A nanobody against a response regulator, substitution by substitution

A tryptophan, with its broad, flat ring, sits on a helix of this response regulator from Pelagibacterium. Beside it, a phenylalanine and two leucines form a greasy patch bordered by polar side chains and a short strand. The binder is a 122-residue nanobody. Every structure and outcome here comes from a computer's prediction, and none has been measured.

The target sequence: MNVHYLPADAPILIIDDEFLVLWMLQDELQRLGFRSIHTASNVDSSLALVNDREFSFAFLDVNLGEQKSFPIAKVLQERGIPFAFVTGYGRAGLEGKFEETAVLHKPVSRAAIDEVVAIAH

The starting nanobody: QVQLVESGGGLVQAGGSLRLSCAASGSDFIINLMGWYRQAPGKQRELVAVIQIPGKAIYADSVEGRSTISSDNAKNTVYLQLSSLKPEDTAVYYCNAFVSSLRDPGLVDGYWGQGTQVTVSS

Folding the sequences together gives this model.
Amino acid sequence: MNVHYLPADAPILIIDDEFLVLWMLQDELQRLGFRSIHTASNVDSSLALVNDREFSFAFLDVNLGEQKSFPIAKVLQERGIPFAFVTGYGRAGLEGKFEETAVLHKPVSRAAIDEVVAIAH
Amino acid sequence: QVQLVESGGGLVQAGGSLRLSCAASGSDFIINLMGWYRQAPGKQRELVAVIQIPGKAIYADSVEGRSTISSDNAKNTVYLQLSSLKPEDTAVYYCNAFVSSLRDPGLVDGYWGQGTQVTVSS
């Protein structure tokens, strides 16, 4: 396995407006050993979190209610913070944007999480 | 600040039933989702059931058909009814909740209770 993956105390951000998805992804990350997991469910709260602190990785749903998560993704790119999109419909929801960004298909496996976190070094 | 307190554990004979309660206390919060986990000696913590509030419940295979999770939103309390108990159900049961403040509902925080012991004798 790649030796560049994140330490257990690395702060991870999860953004999704579906609370069951937030819970399930947090559970998988905790099983992988991550201890600093931060969650938000809308664009405004997510931007506030990102502006307040640094994250080592982020998982973003594409749709947060009627808004896209693209403003958050743009801030993460500008700060060089690695992230992946989490979606039920693949890259089609990205509308041709963020073509270099990893996309995880829901439901997200533990192996898929480990792969994208390891690549983000 | 939100605190979660479990109750309803104890000693029960195999084939019996227990109702576990998890009460959330604090000010200016909404419980979005609550789950029950359990940890037997020498084992990893495992999911038992989770419920969205409001919404649907999901159960682990090991308790499906033998458990019901429900909520009383007026009391900020979630219940786990366990029936047809087996000795392998012996564990400390923990509740876990995703909570939002009323002032910033998009900011979600996770909380854990201290646990309640369930012991099923054969």
């Amino acid at each position: 396995m790649n030796v560049h993956y994140l330490p257990a105390d690395a702060p991870i951000l999860i953004i999704d407006d579906e609370f069951l998805v937030l819970w399930m992804l947090q559970d998988e990350l905790q099983r992988l050993g991550f201890r600093s997991i931060h969650t938000a469910s809308n664009v405004d709260s997510s931007l506030a979190l990102v502006n307040d602190r640094e994250f080592s990785f982020a998982f973003l749903d594409v749709n947060l209610g009627e808004q896209k998560s693209f403003p958050i993704a743009k801030v993460l790119q500008e700060r060089g913070i690695p992230f992946a999109f989490v979606t039920g419909y693949g890259r089609a929801g990205l509308e041709g944007k963020f073509e270099e960004t990893a996309v995880l298909h829901k439901p997200v496996s533990r192996a898929a999480i480990d792969e994208v976190v390891a690549i983000a070094h | 600040q939100v605190q979660l307190v479990e109750s309803g554990g104890g000693l029960v004979q195999a084939g019996g039933s227990l109702r576990l309660s998890c009460a959330a206390s604090g000010s200016d919060f909404i419980i979005n989702l609550m789950g029950w986990y359990r940890q037997a000696p020498g084992k990893q913590r495992e999911l038992v059931a989770v419920i969205q509030i409001p919404g649907k419940a999901i159960y682990a295979d090991s308790v499906e058909g033998r458990s019901t999770i429900s909520s009383d939103n007026a009391k900020n309390t979630v219940y786990l009814q366990l029936s047809s108990l087996k000795p392998e159900d012996t564990a400390v049961y923990y509740c876990n909740a995703f909570v939002s403040s009323l002032r910033d509902p998009g900011l979600v925080d996770g909380y854990w209770g201290q646990g309640t012991q369930v012991t099923v004798s054969s």

Numbering runs sequentially along each chain, without an antibody scheme. The tryptophan is the target's Trp23, initially surrounded by the binder's Leu33, Tyr37, Leu47, Val50, Asn96 and Phe98. The binder's CDR3 loop also makes backbone hydrogen bonds with the target's Thr39 and Ser41. All substitutions are in the nanobody, and each variant is built on and compared with the best design so far.

What does Asn32Ser/Gln52Arg/Gly106Ser do? Asn32 in CDR1 touches the target's Phe19, Gln52 in CDR2 touches its Leu20, and Gly106 in CDR3 bonds to its Ser41 through the backbone. The variant scores far below the starting design, with no reliable binding arrangement. A charge beside Leu20 or crowding at 106 could be responsible, but the substitutions cannot be separated.

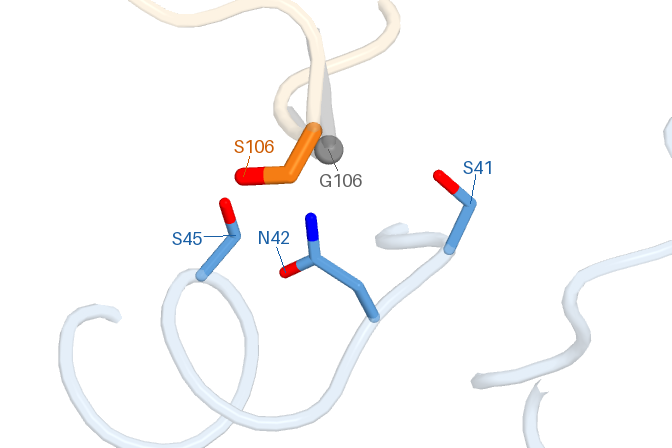
Gly106Ser overlaid on the earlier design's pose near target Ser41, Asn42 and Ser45, with the old side chain gray, the new one orange and target residues blue. These views use one predicted model apiece and draw its polar contacts as dashes; the text counts only contacts that most of the models share.

How about Asn32His, at the position facing the target's Phe19? This is predicted to stabilize the complex and is carried forward. Histidine keeps the same partner, and its flat ring probably suits an aromatic neighbor better than a small amide does.

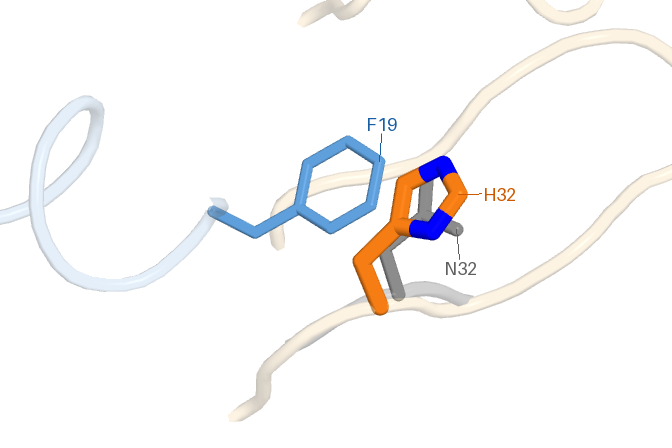
Asn32His beside the target's Phe19.

What comes of Leu107Gly, which removes a CDR3 side chain resting on the target's Leu49? It scores below the best design so far. Glycine makes a backbone hydrogen bond to the target's Ser45, but the Leu49 contact is gone and the loop is presumably floppier.

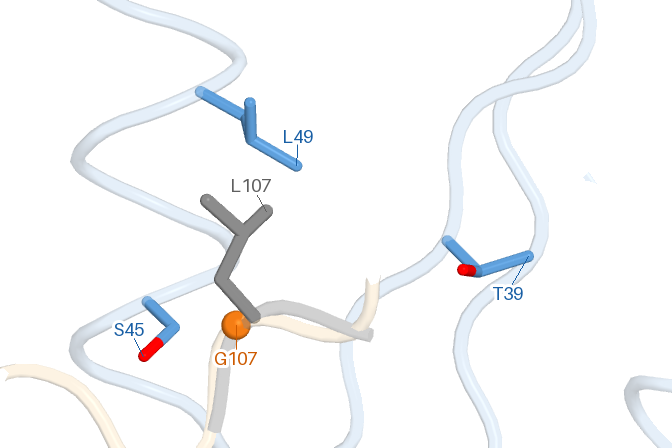
Leu107Gly with target Thr39, Ser45 and Leu49.

What happens with Leu107Ile/Val108Ile? Leu107 meets the target's Leu49, while Val108 touches its Phe19 and Thr39 and pairs with the Thr39 backbone. The variant scores above the best design so far, and both isoleucines stay. Ile107 reaches Ser45 as well as Leu49, and Ile108 preserves valine's contacts, although Gly106 gives up a hydrogen bond to Ser41. Isoleucine branches close to the backbone and favors an extended chain, which may suit a segment lying along a strand. Either substitution could account for the gain.

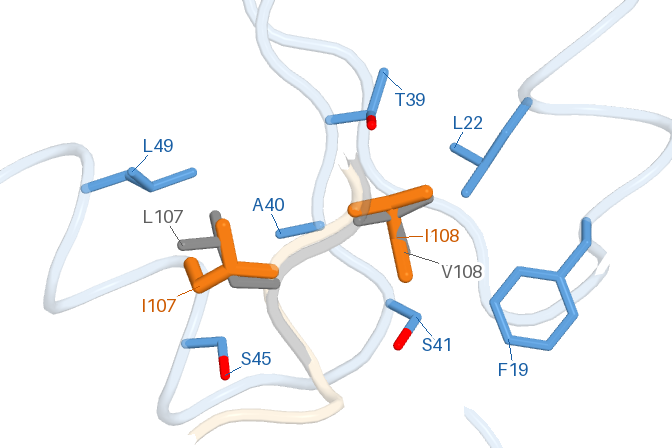
Leu107Ile/Val108Ile with target Phe19, Thr39, Ser45, Leu49 and their neighbors.

How does His32Val/Ile108Phe fare, changing two residues that touch the target's Phe19? It is predicted to destabilize the complex. Val32 still meets Phe19. Phe108 keeps the backbone pairing and extends to the target's Leu22 and Ser41, but the binder's Leu33 loses Phe19. The large ring may disturb its neighbors, or the histidine may be missed.

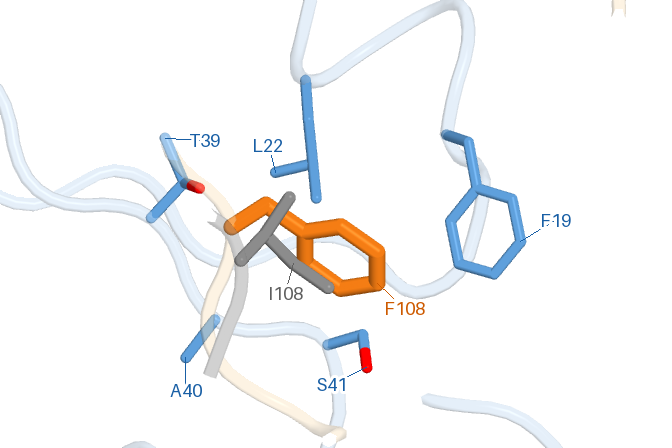
Ile108Phe among target Phe19, Leu22, Thr39, Ala40 and Ser41.

What about Gln52Thr, shortening a side chain that lies against the target's Leu20? The variant scores level with the best design so far and is set aside. Threonine maintains the contact and the binder's Lys56 joins it, while Leu33 slips off Phe19. These shifts may cancel out.

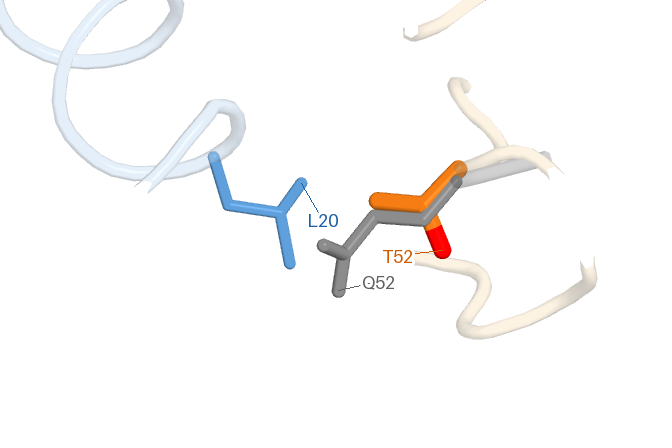
Gln52Thr next to the target's Leu20.

What does His32Val/Asp104Asn/Ile108Phe bring? It combines the earlier pair at the target's Phe19 with a change to Asp104, a CDR3 residue hydrogen-bonded to the target's Ser45. This too scores below the best design so far. Val32 and Phe108 make the same contacts as in that pair, and Asn104 finds no lasting partner. Gly106 picks up a bond to Ser45, but the binder's Tyr37 loses its bond to Trp23. Since the pair already falls short, the cost cannot be pinned on Asp104Asn.

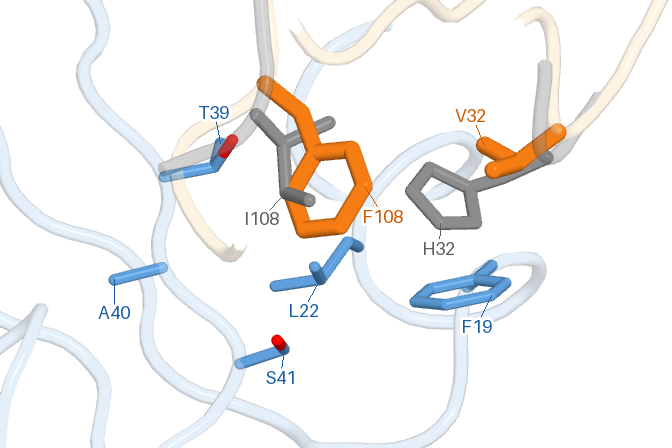
His32Val/Ile108Phe near target Phe19, Leu22, Thr39, Ala40 and Ser41.

What follows from Pro105Val/Gly106Asp? Pro105 only grazes the target's Ser41, whose backbone pairs with Gly106. The prediction is a strongly destabilized complex. Val105 makes no consistent contact, while Asp106 keeps the pairing and adds hydrogen bonds to the target's Ser41 and Asn42. The contacts don't explain the drop. Proline restricts the backbone and glycine permits unusual angles, so replacing them may strain the loop.

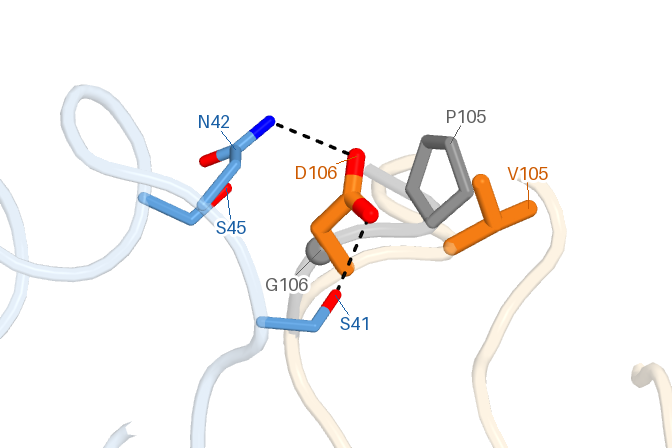
Pro105Val/Gly106Asp with target Ser41, Asn42 and Ser45.

Where does Leu33Phe/Gly106Val lead? Leu33 in CDR1 nestles among the target's Phe19, Leu20 and Trp23, and Gly106 pairs with its Ser41. The variant scores far below the best design so far, and its position on the target is uncertain. Both substitutions add bulk at close quarters, so either could spoil the fit.

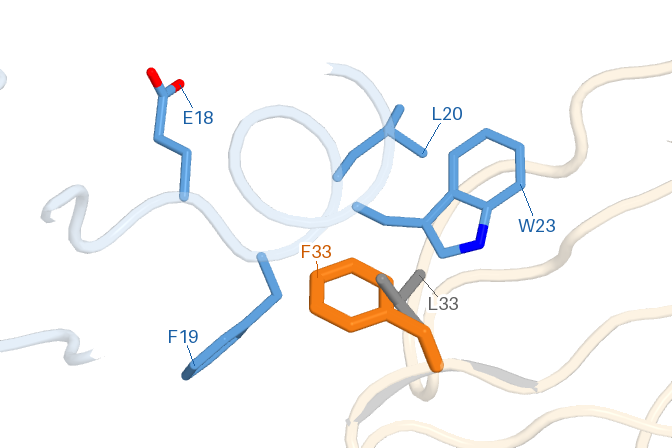
Leu33Phe overlaid on the earlier design's pose near target Glu18, Phe19, Leu20 and Trp23.

What is the effect of Phe98Met/Gly110Thr in CDR3? Phe98 lies against the target's Leu22, Trp23 and Gln26, while Gly110 has no regular partner. Together the substitutions are predicted to stabilize the complex, and both are kept. Met98 covers the same residues, Thr110 hydrogen-bonds to Gln26, and Ile108 now reaches Ser41. Flexible methionine may mold to the helix more easily, and threonine suits its polar edge, but their contributions are not separated.

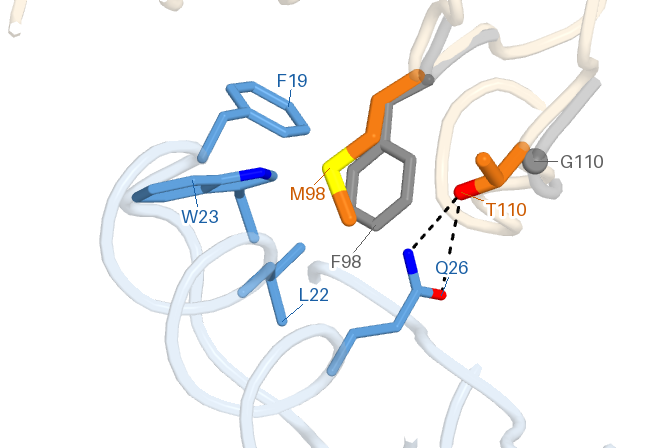
Phe98Met/Gly110Thr with target Phe19, Leu22, Trp23 and Gln26.

How does Thr110Gln affect that bond to the target's Gln26, and the design with it? The variant scores about the same, so threonine remains. The longer glutamine leans on Gln26 and hydrogen-bonds to the target's Gln30 instead, while Met98 loses touch with Gln26. This edge seems to accept more than one polar arrangement.

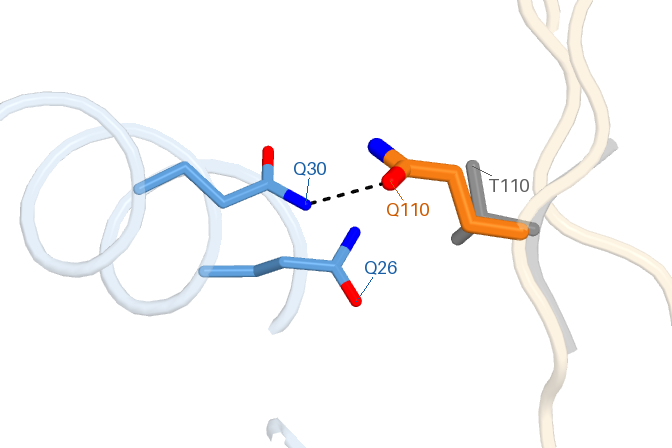
Thr110Gln beside target Gln26 and Gln30.

What happens with Ile107Tyr/Ile108Met? Ile107 touches the target's Ser45 and Leu49, and Ile108 spans its Phe19, Thr39, Ala40 and Ser41. A large destabilization is predicted. Tyr107 retains only Leu49. Met108 keeps Phe19 and the pairing with Thr39, but loses Ala40, Ser41 and a further backbone hydrogen bond to Thr39. Longer side chains apparently sit less snugly here than the compact pair.

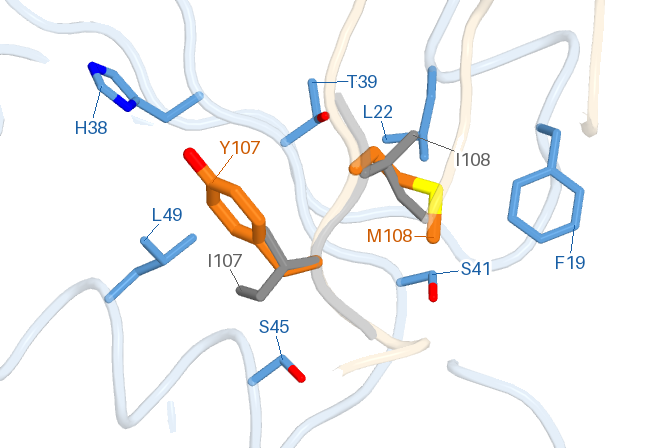
Ile107Tyr/Ile108Met with target Phe19, Thr39, Ser41, Ser45, Leu49 and their neighbors.

What about Gln52Thr/Ile58Val/Ser101Phe? Gln52 and Ile58 in CDR2 both touch the target's Leu20, while Ser101 in CDR3 has no persistent contact. The variant scores above the best design so far and replaces it. Thr52 and Val58 still meet Leu20, and Phe101 does not engage the target, so the contacts leave the gain unexplained. Gln52Thr alone made no difference earlier, which points to the other substitutions or to the combination.

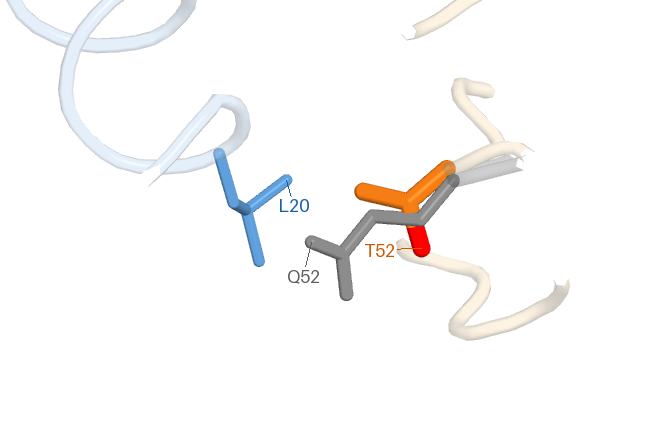
Gln52Thr with the target's Leu20.

What does Ile107Thr do, putting a hydroxyl where isoleucine meets the target's Ser45 and Leu49? Predicted stability is essentially unchanged, and isoleucine stays. Threonine merely brushes Thr39 and Ser45, so the Leu49 contact looks dispensable. Glycine's earlier shortfall may therefore owe more to a loosened backbone than to lost hydrophobic contact.

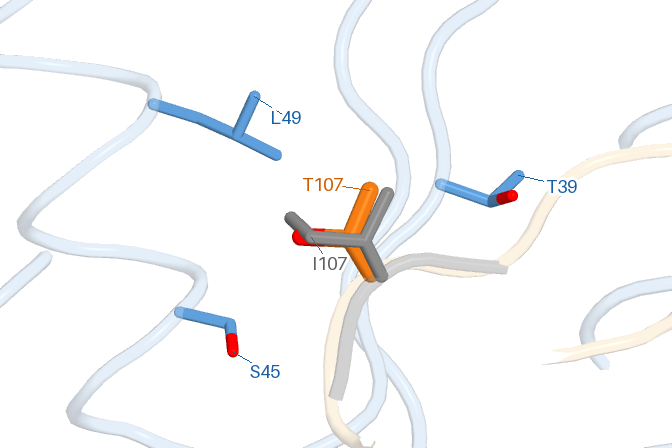
Ile107Thr near target Thr39, Ser45 and Leu49.

How does His32Phe/Gly106Ala turn out, with His32 against the target's Phe19 and Gly106 paired with its Ser41? It scores far below the best design so far. Phe32 keeps Phe19, and Ala106 keeps the pairing and touches the target's Asn42. However, Ile108 no longer rests against Leu22 or Thr39, and Met98 leaves Gln26. Even a methyl group at 106 may displace the loop, though Phe32 could also contribute.

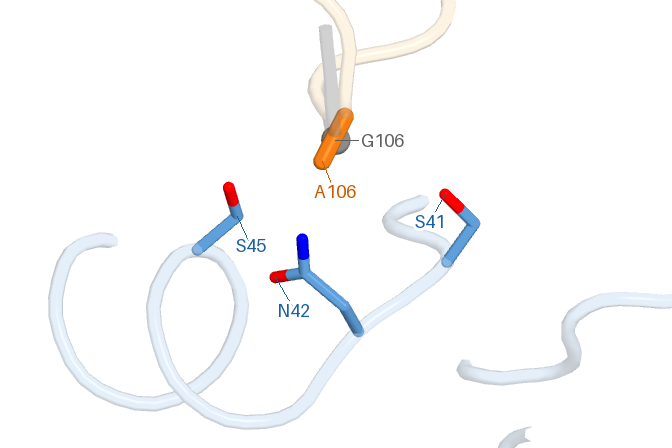
Gly106Ala with target Ser41, Asn42 and Ser45.

What comes of Leu33Ile/Ile108Thr? Leu33 touches the target's Phe19, Leu20 and Trp23, and Ile108 now lies among its Phe19, Leu22, Thr39, Ala40 and Ser41. The variant is predicted to destabilize the complex. Ile33 keeps leucine's partners. Thr108 adds hydrogen bonds to Thr39, but its nonpolar contact shrinks to Phe19. The new bonds probably fail to repay the lost packing, although Leu33Ile may share the cost.

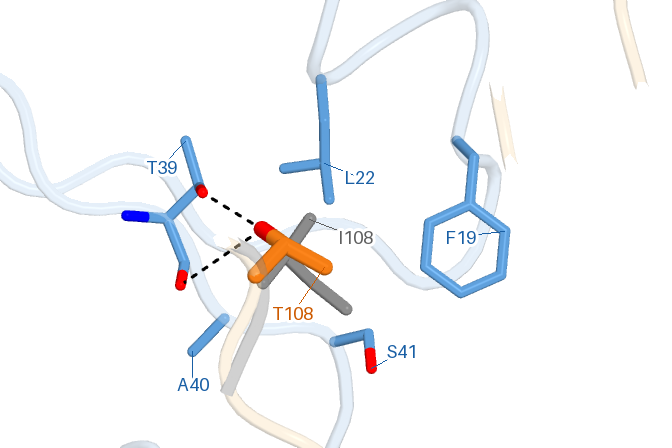
Ile108Thr among target Phe19, Leu22, Thr39, Ala40 and Ser41.

What does Val50Asp/Ile107Phe do? Val50 in CDR2 sits against the target's Trp23, and Ile107 against its Ser45 and Leu49. The variant scores far below the best design so far, and no dependable pose emerges. Burying a charge against tryptophan is likely to be costly, and a ring at 107 may fit poorly.

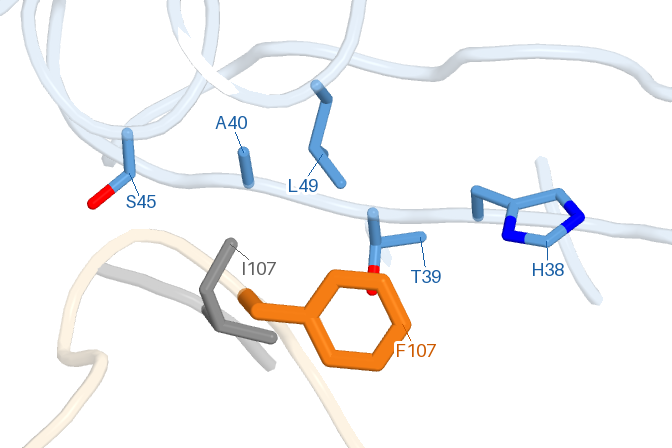
Ile107Phe overlaid on the earlier design's pose near target His38, Thr39, Ala40, Ser45 and Leu49.

The best design overall carries Asn32His/Gln52Thr/Ile58Val/Phe98Met/Ser101Phe/Leu107Ile/Val108Ile/Gly110Thr. It scores far above the starting nanobody, and its interface is predicted with confidence.

Its sequence: QVQLVESGGGLVQAGGSLRLSCAASGSDFIIHLMGWYRQAPGKQRELVAVITIPGKAVYADSVEGRSTISSDNAKNTVYLQLSSLKPEDTAVYYCNAMVSFLRDPGIIDTYWGQGTQVTVSS

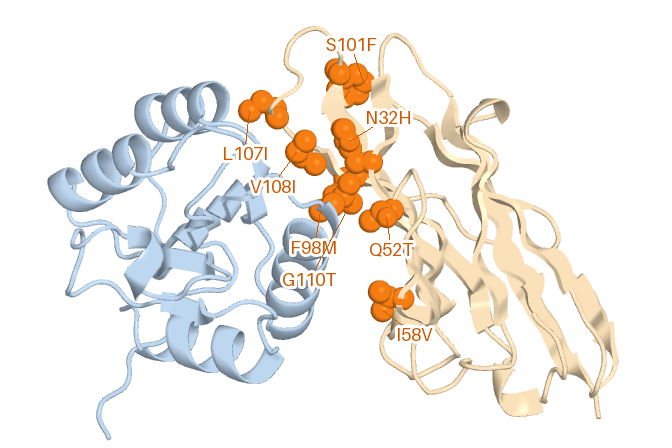
The final complex, with the target pale blue, the binder pale orange and side chains that differ from the start as orange spheres.

On the target's helix, the predictions favor a nonpolar surround for Trp23, supplied by the binder's Leu33, Leu47, Val50 and Met98, with Tyr37 hydrogen-bonding to Trp23 and Asp27. They favor histidine at binder position 32 against Phe19, accept compact residues at 52 and 58 beside Leu20, and allow threonine or glutamine at 110 near Gln26.

Along the target's strand and adjoining loop, they favor CDR3 backbone pairing with Thr39 and Ser41, with glycine at 106, isoleucine or threonine at 107, and isoleucine at 108. Every variant replacing Gly106 scores far lower, though always with other substitutions present. With the same caveat, the predictions argue against rings at 33 and 107, a charge at 50, and longer or polar side chains at 108. Glycine at 107 is disfavored even alone. Extra hydrogen bonds do not reliably help, and the predictions seem to favor a snug, well-shaped loop over added polar contacts.